# Reading an antibody interface, one side chain at a time

The target is an XkdX family protein from Clostridium: MTKILENLINNKYYSTKEEVEQKLNVFFAFNVLTQEEYTKLMQLVEEKYKESVVEDNKQEEATA

The starting antibody Fv, with heavy (HC) and light (LC) chains each numbered sequentially: VH: EVQLVQSGAEVKKPGESLKISCKGSGYNFTPSLIGWVRQMPGKGLEWMGIIYILDNFIRYSPSFQGQVTISADKSITTAYLQWSSLKASDTAMYYCAREDVEKELLAFDLWGQGTLVTVSS VL: DIVMTQTPLSSPVTLGQPASISCRSSQSLVSDFGYTYLSWLQQRPGQPPRLLIYEASDRFSGVPDRFSGSGAGTDFTLKISRVEAEDVGVYYCMQTRKLPYTFGGGTKVEIK

Co-folded model of the target and the binder:
Amino acid sequence: MTKILENLINNKYYSTKEEVEQKLNVFFAFNVLTQEEYTKLMQLVEEKYKESVVEDNKQEEATA
Amino acid sequence: EVQLVQSGAEVKKPGESLKISCKGSGYNFTPSLIGWVRQMPGKGLEWMGIIYILDNFIRYSPSFQGQVTISADKSITTAYLQWSSLKASDTAMYYCAREDVEKELLAFDLWGQGTLVTVSS
Amino acid sequence: DIVMTQTPLSSPVTLGQPASISCRSSQSLVSDFGYTYLSWLQQRPGQPPRLLIYEASDRFSGVPDRFSGSGAGTDFTLKISRVEAEDVGVYYCMQTRKLPYTFGGGTKVEIK
């Protein structure tokens, strides 16, 4: 599950931070994710969904 | 047996609508991703878009955004690719392919047999 | 978009001889967690593609050990150690690291 969720987070498949956090919380509550996996993915969410003020304001290069 | 079975070949005229299907069987369809790939006659592979079945989460290639609709019905384990108005340039082979979340191969490990779509005046 | 560049476009090979196919990506295919999102597909004449190699170097189930993948970051190679008649077809690299997912242009392997 961790590999797929990393990919979905990195590509911002979920529109908002709250959306992805809710999904991770559900997966953790149903034992789909271990504590270690949940923590690692939540840290990634913080990184990728952090404000995005500067990154979003750049001319979006064809890198995404 | 684990397979993706696509709907049969189509012969259409420009302006007609079309919906083709990709039915998964022999595996847990819901936690999978289904991608759609176009291959124009004599050409390479082009990724069109993908759906994550569990969350009904859809992404399109920019080249196909607004040109097709991807959807799924998990109650019958089927994904769809749909055009509202076909063009002659839509003549191609269309494949569906699965990424299995449980195996986490980070790759499309199962491919449908293809659906040939011919659009001609 | 991550551009995937394959060379050569065509690889005519004598039966029993090796073939080597190169794939280069315009950006690293290694994710933050260290996974490499590069796969190799084979498309035999008249057939759908099939998976050969995933994560740059791991053979998919049922794929003969004469197929091997190598490389890291942006530079990847598929090798066929001894080409057999059934290996005729077009080979594609594919990245799934960043949307939109992209393929290389393909390399046709044929018997000369």
């Amino acid at each position: 599950m961790t590999k797929i969720l990393e990919n979905l987070i990195n590509n911002k498949y979920y529109s908002t931070k709250e959306e992805v956090e809710q999904k991770l919380n559900v997966f953790f509550a149903f034992n789909v994710l271990t504590q270690e996996e949940y923590t690692k993915l939540m840290q990634l969410v913080e990184e990728k969904y952090k404000e995005s003020v500067v990154e979003d304001n750049k001319q979006e290069e064809a890198t995404a | 047996e684990v397979q993706l079975v696509q709907s049969g070949a189509e012969v259409k005229k420009p302006g007609e609508s079309l919906k083709i299907s990709c039915k998964g069987s022999g595996y847990n369809f819901t936690p999978s991703l289904i991608g759609w790939v176009r291959q124009m006659p004599g050409k390479g592979l082009e990724w069109m878009g993908i759906i994550y079945i569990l969350d009904n989460f859809i992404r399109y290639s920019p080249s196909f955004q607004g040109q097709v609709t991807i959807s799924a019905d998990k109650s019958i384990t089927t994904a769809y690719l749909q055009w509202s108005s076909l063009k002659a340039s839509d003549t191609a082979m269309y494949y569906c392919a699965r990424e299995d979340v449980e195996k986490e191969l980070l790759a499309f490990d199962l491919w449908g047999q293809g659906t040939l779509v011919t659009v001609s005046s | 978009d991550i551009v995937m560049t394959q060379t050569p476009l065509s690889s005519p090979v004598t039966l029993g001889q090796p073939a080597s196919i190169s794939c280069r990506s315009s950006q690293s295919l290694v994710s933050d967690f260290g996974y490499t999102y590069l796969s190799w597909l084979q498309q035999r004449p008249g057939q759908p593609p099939r998976l050969l190699i995933y994560e740059a170097s791991d053979r998919f189930s049922g794929v003969p050990d004469r197929f091997s993948g190598s490389g890291a970051g942006t530079d990847f190679t598929l090798k066929i150690s001894r080409v057999e008649a059934e290996d005729v077809g077009v080979y594609y690299c594919m990245q799934t690291r960043k949307l939109p997912y992209t393929f290389g242009g393909g390399t046709k392997v044929e018997i000369k």

All structures and binding effects described here are computed, not measured.

## Light and heavy chain loops

The first mutant is LC R97Y, in CDR-L3. The model cannot reliably place the starting antibody on the target, so the arginine's contacts are unknown. The mutant ranks about level with the start, which remains the running best. Its placement is also uncertain.

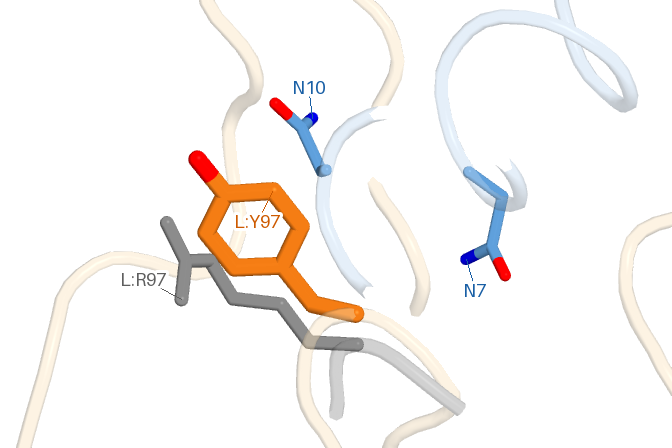
LC R97Y, with the old side chain gray, the new one orange, and target N7 and N10 blue. Throughout, dashed lines are the polar contacts of just the one model drawn; the text goes by what most predictions agree on, which may be fewer bonds.

HC D55Y replaces a CDR-H2 aspartate, also without known partners, with an aromatic ring. It underperforms in silico and is dropped. No dependable structure emerges to explain why.

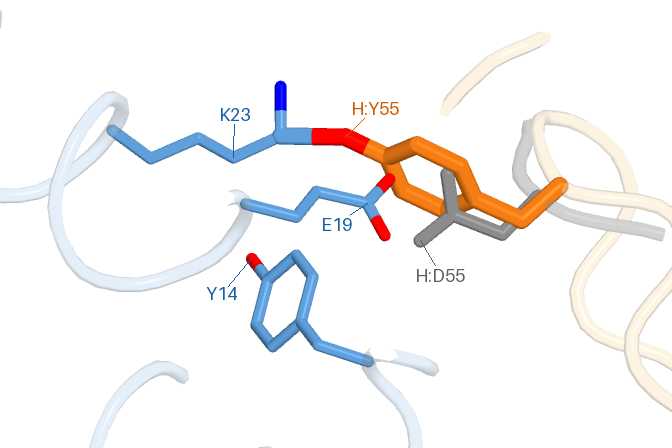
HC D55Y near target Y14, E19 and K23, with the old binder overlaid on the new pose.

In CDR-H3, HC E104W puts tryptophan in place of a glutamate whose contacts are unresolved. Predicted affinity decreases. Lost charge or added bulk could be responsible, but the pose is too uncertain to tell.

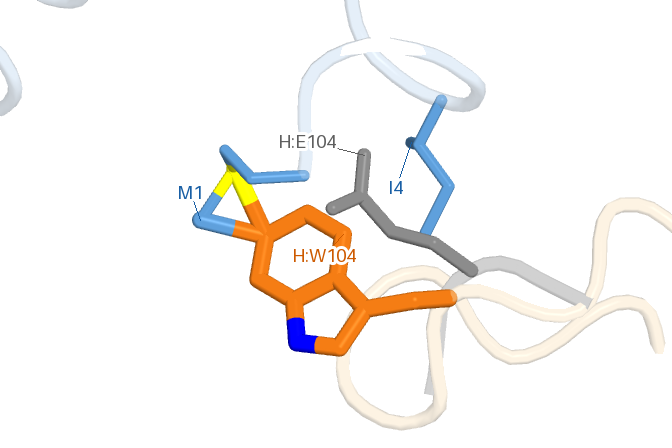
HC E104W near target M1 and I4, with the old binder overlaid on the new pose.

LC F33W enlarges a CDR-L1 ring with no established partners. The ranking hardly moves and the complex stays unresolved, so phenylalanine is retained.

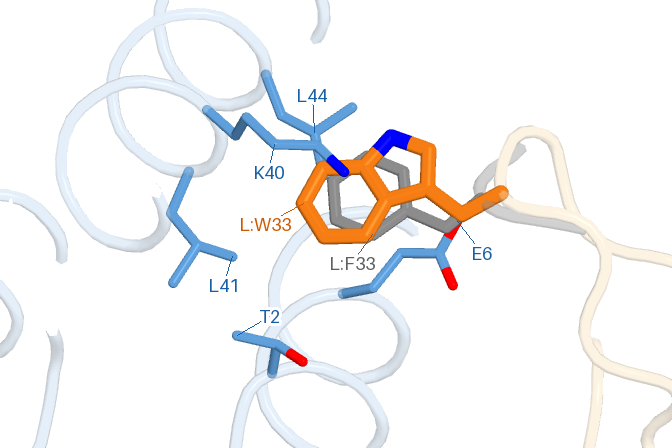
LC F33W with target T2, E6, K40, L41 and L44.

LC R97N exchanges the unplaced CDR-L3 arginine for a small, neutral amide. This mutant ranks higher and becomes the running best. The antibody now has a well-defined pose, in which the backbone of LC N97 hydrogen-bonds to target N11. Since that bond uses the main chain, the shorter side chain may simply let the loop settle against the target.

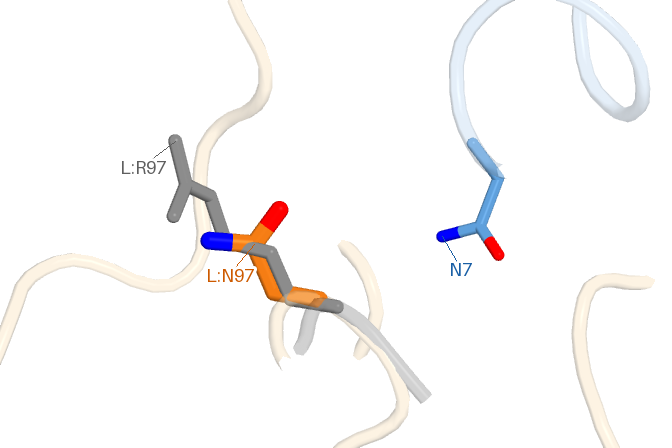
LC R97N beside target N7.

## Around the target's first helix

HC E104T alters a glutamate that, in the running best, hydrogen-bonds to the backbone of target M1, T2, K3 and I4 and rests against M1 and K3. Predicted affinity falls sharply, and the defined pose is lost. The start of a helix exposes backbone NH groups that suit a negative charge, and neutral threonine probably cannot cap them as a carboxylate does.

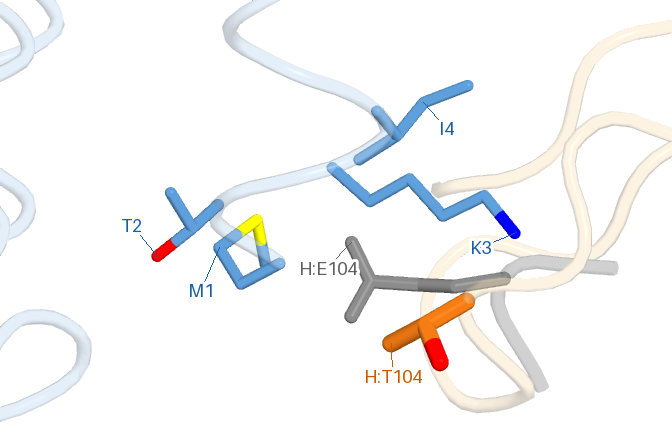
HC E104T with target M1, T2, K3 and I4.

LC F33H changes a ring nestled among target T2, E6, K40, L41 and L44, at a position whose backbone also bonds to E6. By the model, this mutant is far less likely to bind, and it has no reliable placement. The patch of leucines and side-chain carbons likely prefers a hydrophobic ring to the smaller, more polar histidine.

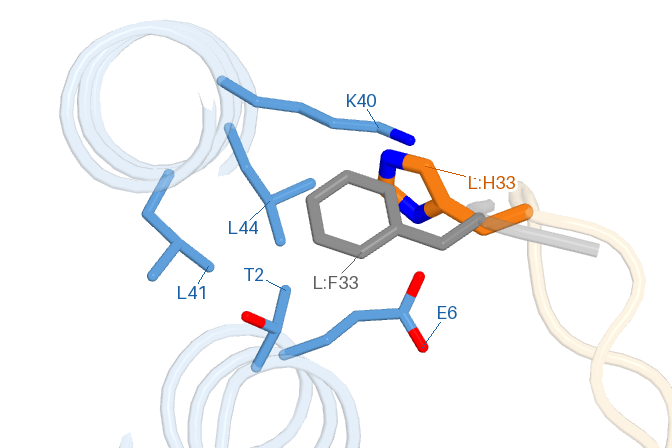
LC F33H with target T2, E6, K40, L41 and L44.

Next door, LC D32G removes an aspartate with mixed contacts. It forms a salt bridge with target K48, touches L44 and bonds to E6 through its backbone, but lies near the like charges of E6 and E47. The mutant ranks lower, and its pose is uncertain. Losing the salt bridge and loosening the loop may outweigh any relief from repulsion.

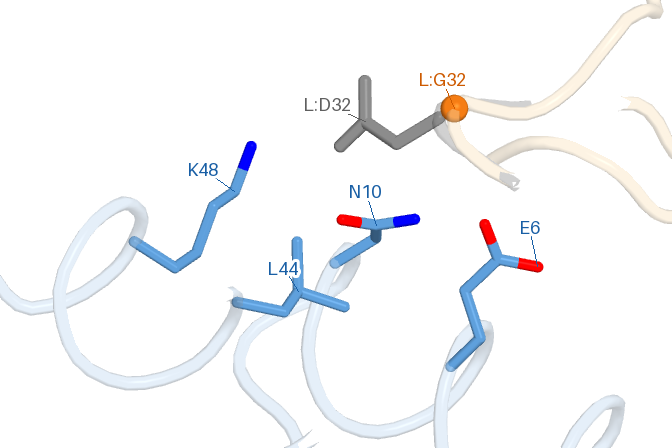
LC D32G with target E6, N10, L44 and K48.

HC E104D shortens the acid that caps target M1 through I4 by one carbon. It outperforms the running best in silico and is carried forward. Aspartate keeps the same hydrogen bonds while contacts shift elsewhere. LC D32 gains a bond to target N10, and LC Y37 and LC E55 now touch target K3. Meanwhile, HC I50, HC F57 and HC L106 lose contact with target Y13, E19 and K3, respectively. A shorter cap may cost less flexibility on binding and draw the light chain closer.

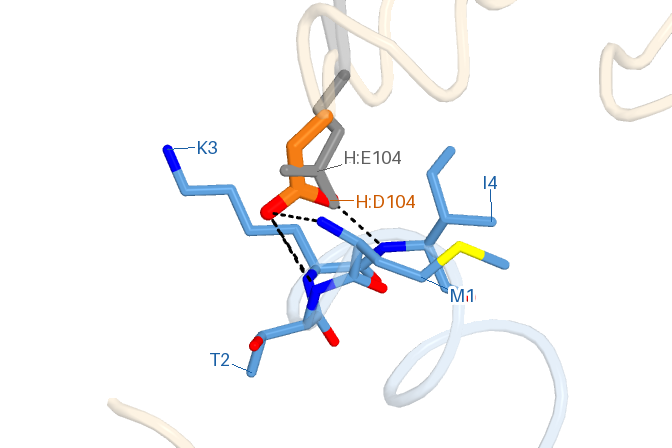
HC E104D with target M1, T2, K3 and I4.

## Where the helix meets the loop

LC L99T introduces a hydroxyl where leucine lies against target N11 and Y13 and makes a backbone bond to N11. Predicted affinity is essentially unchanged, so leucine stays. Threonine keeps those contacts and adds a hydrogen bond to N11, but among other shifts, HC R59 loses its bond to the target Y13 backbone. The gains and losses may cancel.

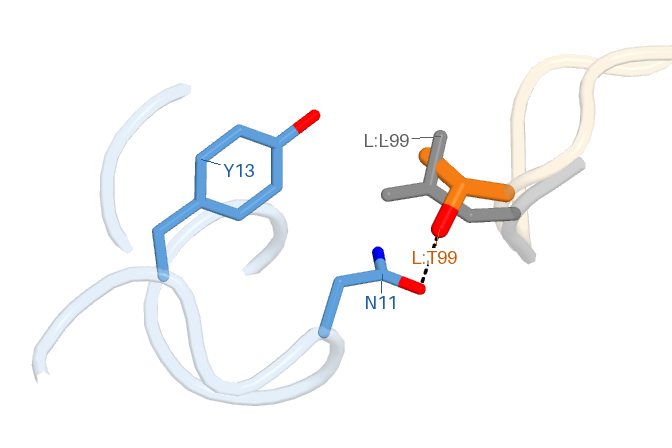
LC L99T beside target N11 and Y13.

HC R59A trims a CDR-H2 arginine that bonds to the backbone of target K12 and Y13 and leans on Y13. The mutant ranks far lower, and the model no longer settles on a complex. Alanine may be too short and nonpolar to complement this loop's exposed backbone.

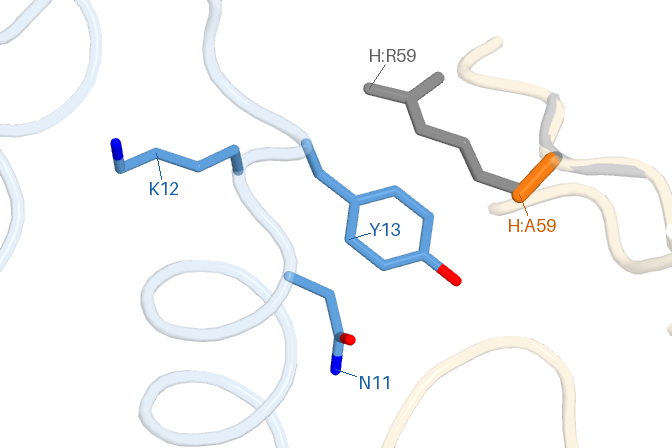
HC R59A near target N11, K12 and Y13, with the mutant overlaid on the earlier design's pose.

## Both ends of the helix

HC P31M replaces a CDR-H1 proline that has no consistent contact with the target. Predicted affinity increases, making this the running best. Methionine only grazes target M1, but HC I50 regains target Y13 and LC N97 adds a backbone bond to target N7. The benefit may be indirect, with the loop adjusting once proline's constraint is gone.

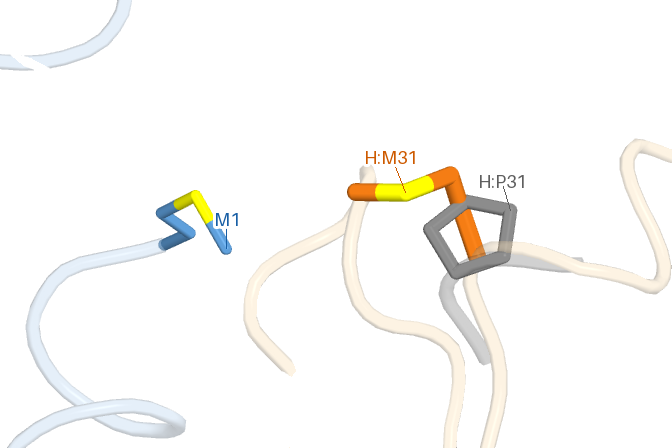
HC P31M beside target M1.

LC N97D adds a negative charge at a residue whose backbone bonds to target N7 and N11. The two designs perform alike in silico, and asparagine is kept. Both bonds persist, consistent with a position where either short polar side chain allows the main chain to do the work.

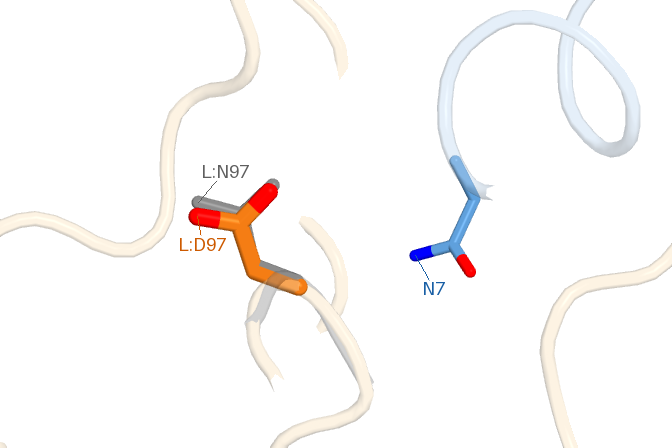
LC N97D beside target N7.

## Around the target's tyrosine pair

HC F57L swaps a CDR-H2 ring that sits against target Y13 and Y14 for a smaller hydrophobic group. The model finds this mutant more likely to bind, and it becomes the running best. Leucine still touches both tyrosines, while HC L33 gains packing with target Y13 and HC D55 with Y14. HC R59 moves one bond from the backbone of target Y13 to that of N11. Less bulk probably lets the neighbors close in.

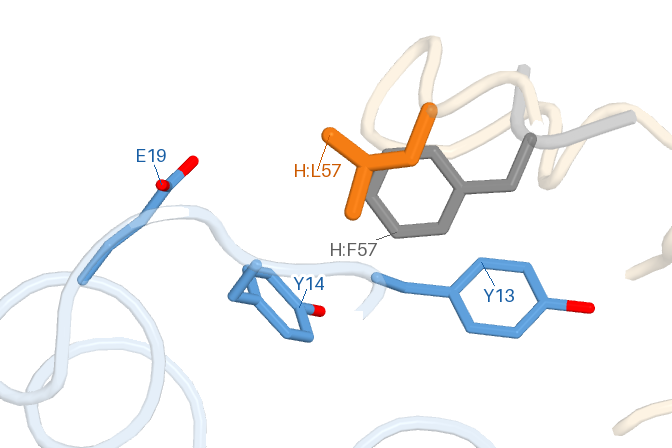
HC F57L with target Y13, Y14 and E19.

HC R59N revisits the arginine, which now bonds to the backbone of target N11 and K12 and still lies against Y13. The ranking is about the same, and arginine remains. Asparagine only brushes Y13, while HC Y52 picks up contact with that ring, perhaps compensating. Arginine's bonds therefore look dispensable in this background, and the contacts do not fully explain the contrast with alanine.

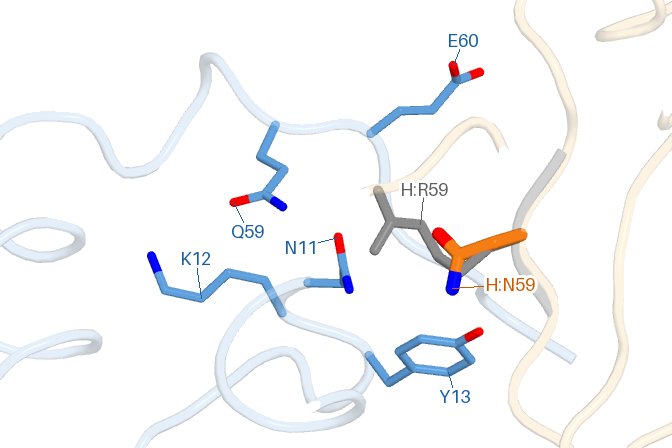
HC R59N with target N11, K12, Y13, Q59 and E60.

LC L99V shortens the leucine that touches target N11 and Y13. Predicted affinity holds steady, and the change is not adopted. Valine preserves both contacts and the backbone bond to N11, suggesting that leucine's extra carbon contributes little.

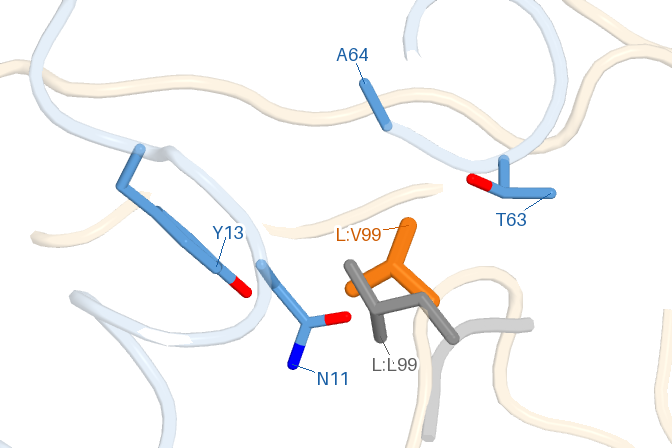
LC L99V with target N11, Y13, T63 and A64.

## What this target wants

The best design overall carries LC R97N + HC E104D + HC P31M + HC F57L. It ranks far above the start and has a confidently predicted interface.

Its sequence is: VH: EVQLVQSGAEVKKPGESLKISCKGSGYNFTMSLIGWVRQMPGKGLEWMGIIYILDNLIRYSPSFQGQVTISADKSITTAYLQWSSLKASDTAMYYCAREDVEKDLLAFDLWGQGTLVTVSS VL: DIVMTQTPLSSPVTLGQPASISCRSSQSLVSDFGYTYLSWLQQRPGQPPRLLIYEASDRFSGVPDRFSGSGAGTDFTLKISRVEAEDVGVYYCMQTNKLPYTFGGGTKVEIK

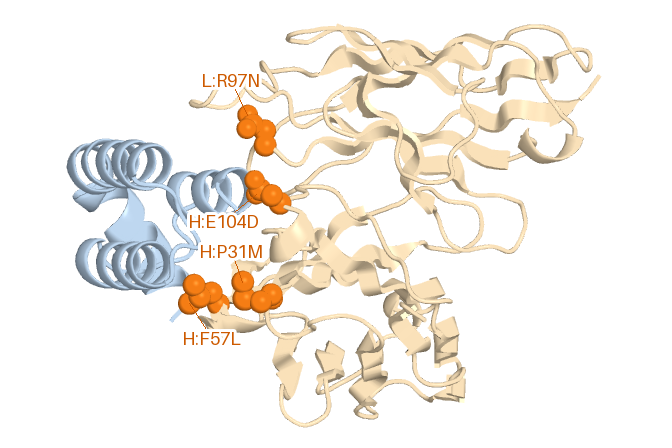
The whole final complex, with the target pale blue, the binder pale orange and side chains that differ from the start as orange spheres.

The predictions favor an acid at HC 104 to cap the target's first helix, with aspartate ahead of glutamate. They also favor a hydrophobic aromatic ring at LC 33 against target L41 and L44, beside an aspartate at LC 32 that pairs with target K48. CDR-L3 meets target N7 and N11 largely through its backbone, with asparagine or aspartate preferred at LC 97 and leucine, valine or threonine accepted at LC 99.

Around target Y13 and Y14, the model prefers leucine to phenylalanine at HC 57 and accepts arginine or asparagine at HC 59. It favors keeping HC D55, which in the best design bonds to target Y14 and forms a salt bridge with K23. At the rim, methionine ranks above proline at HC 31.

The choices to avoid, by these predictions, are threonine or tryptophan at HC 104, histidine at LC 33, glycine at LC 32, bulky residues at LC 97, tyrosine at HC 55 and alanine at HC 59.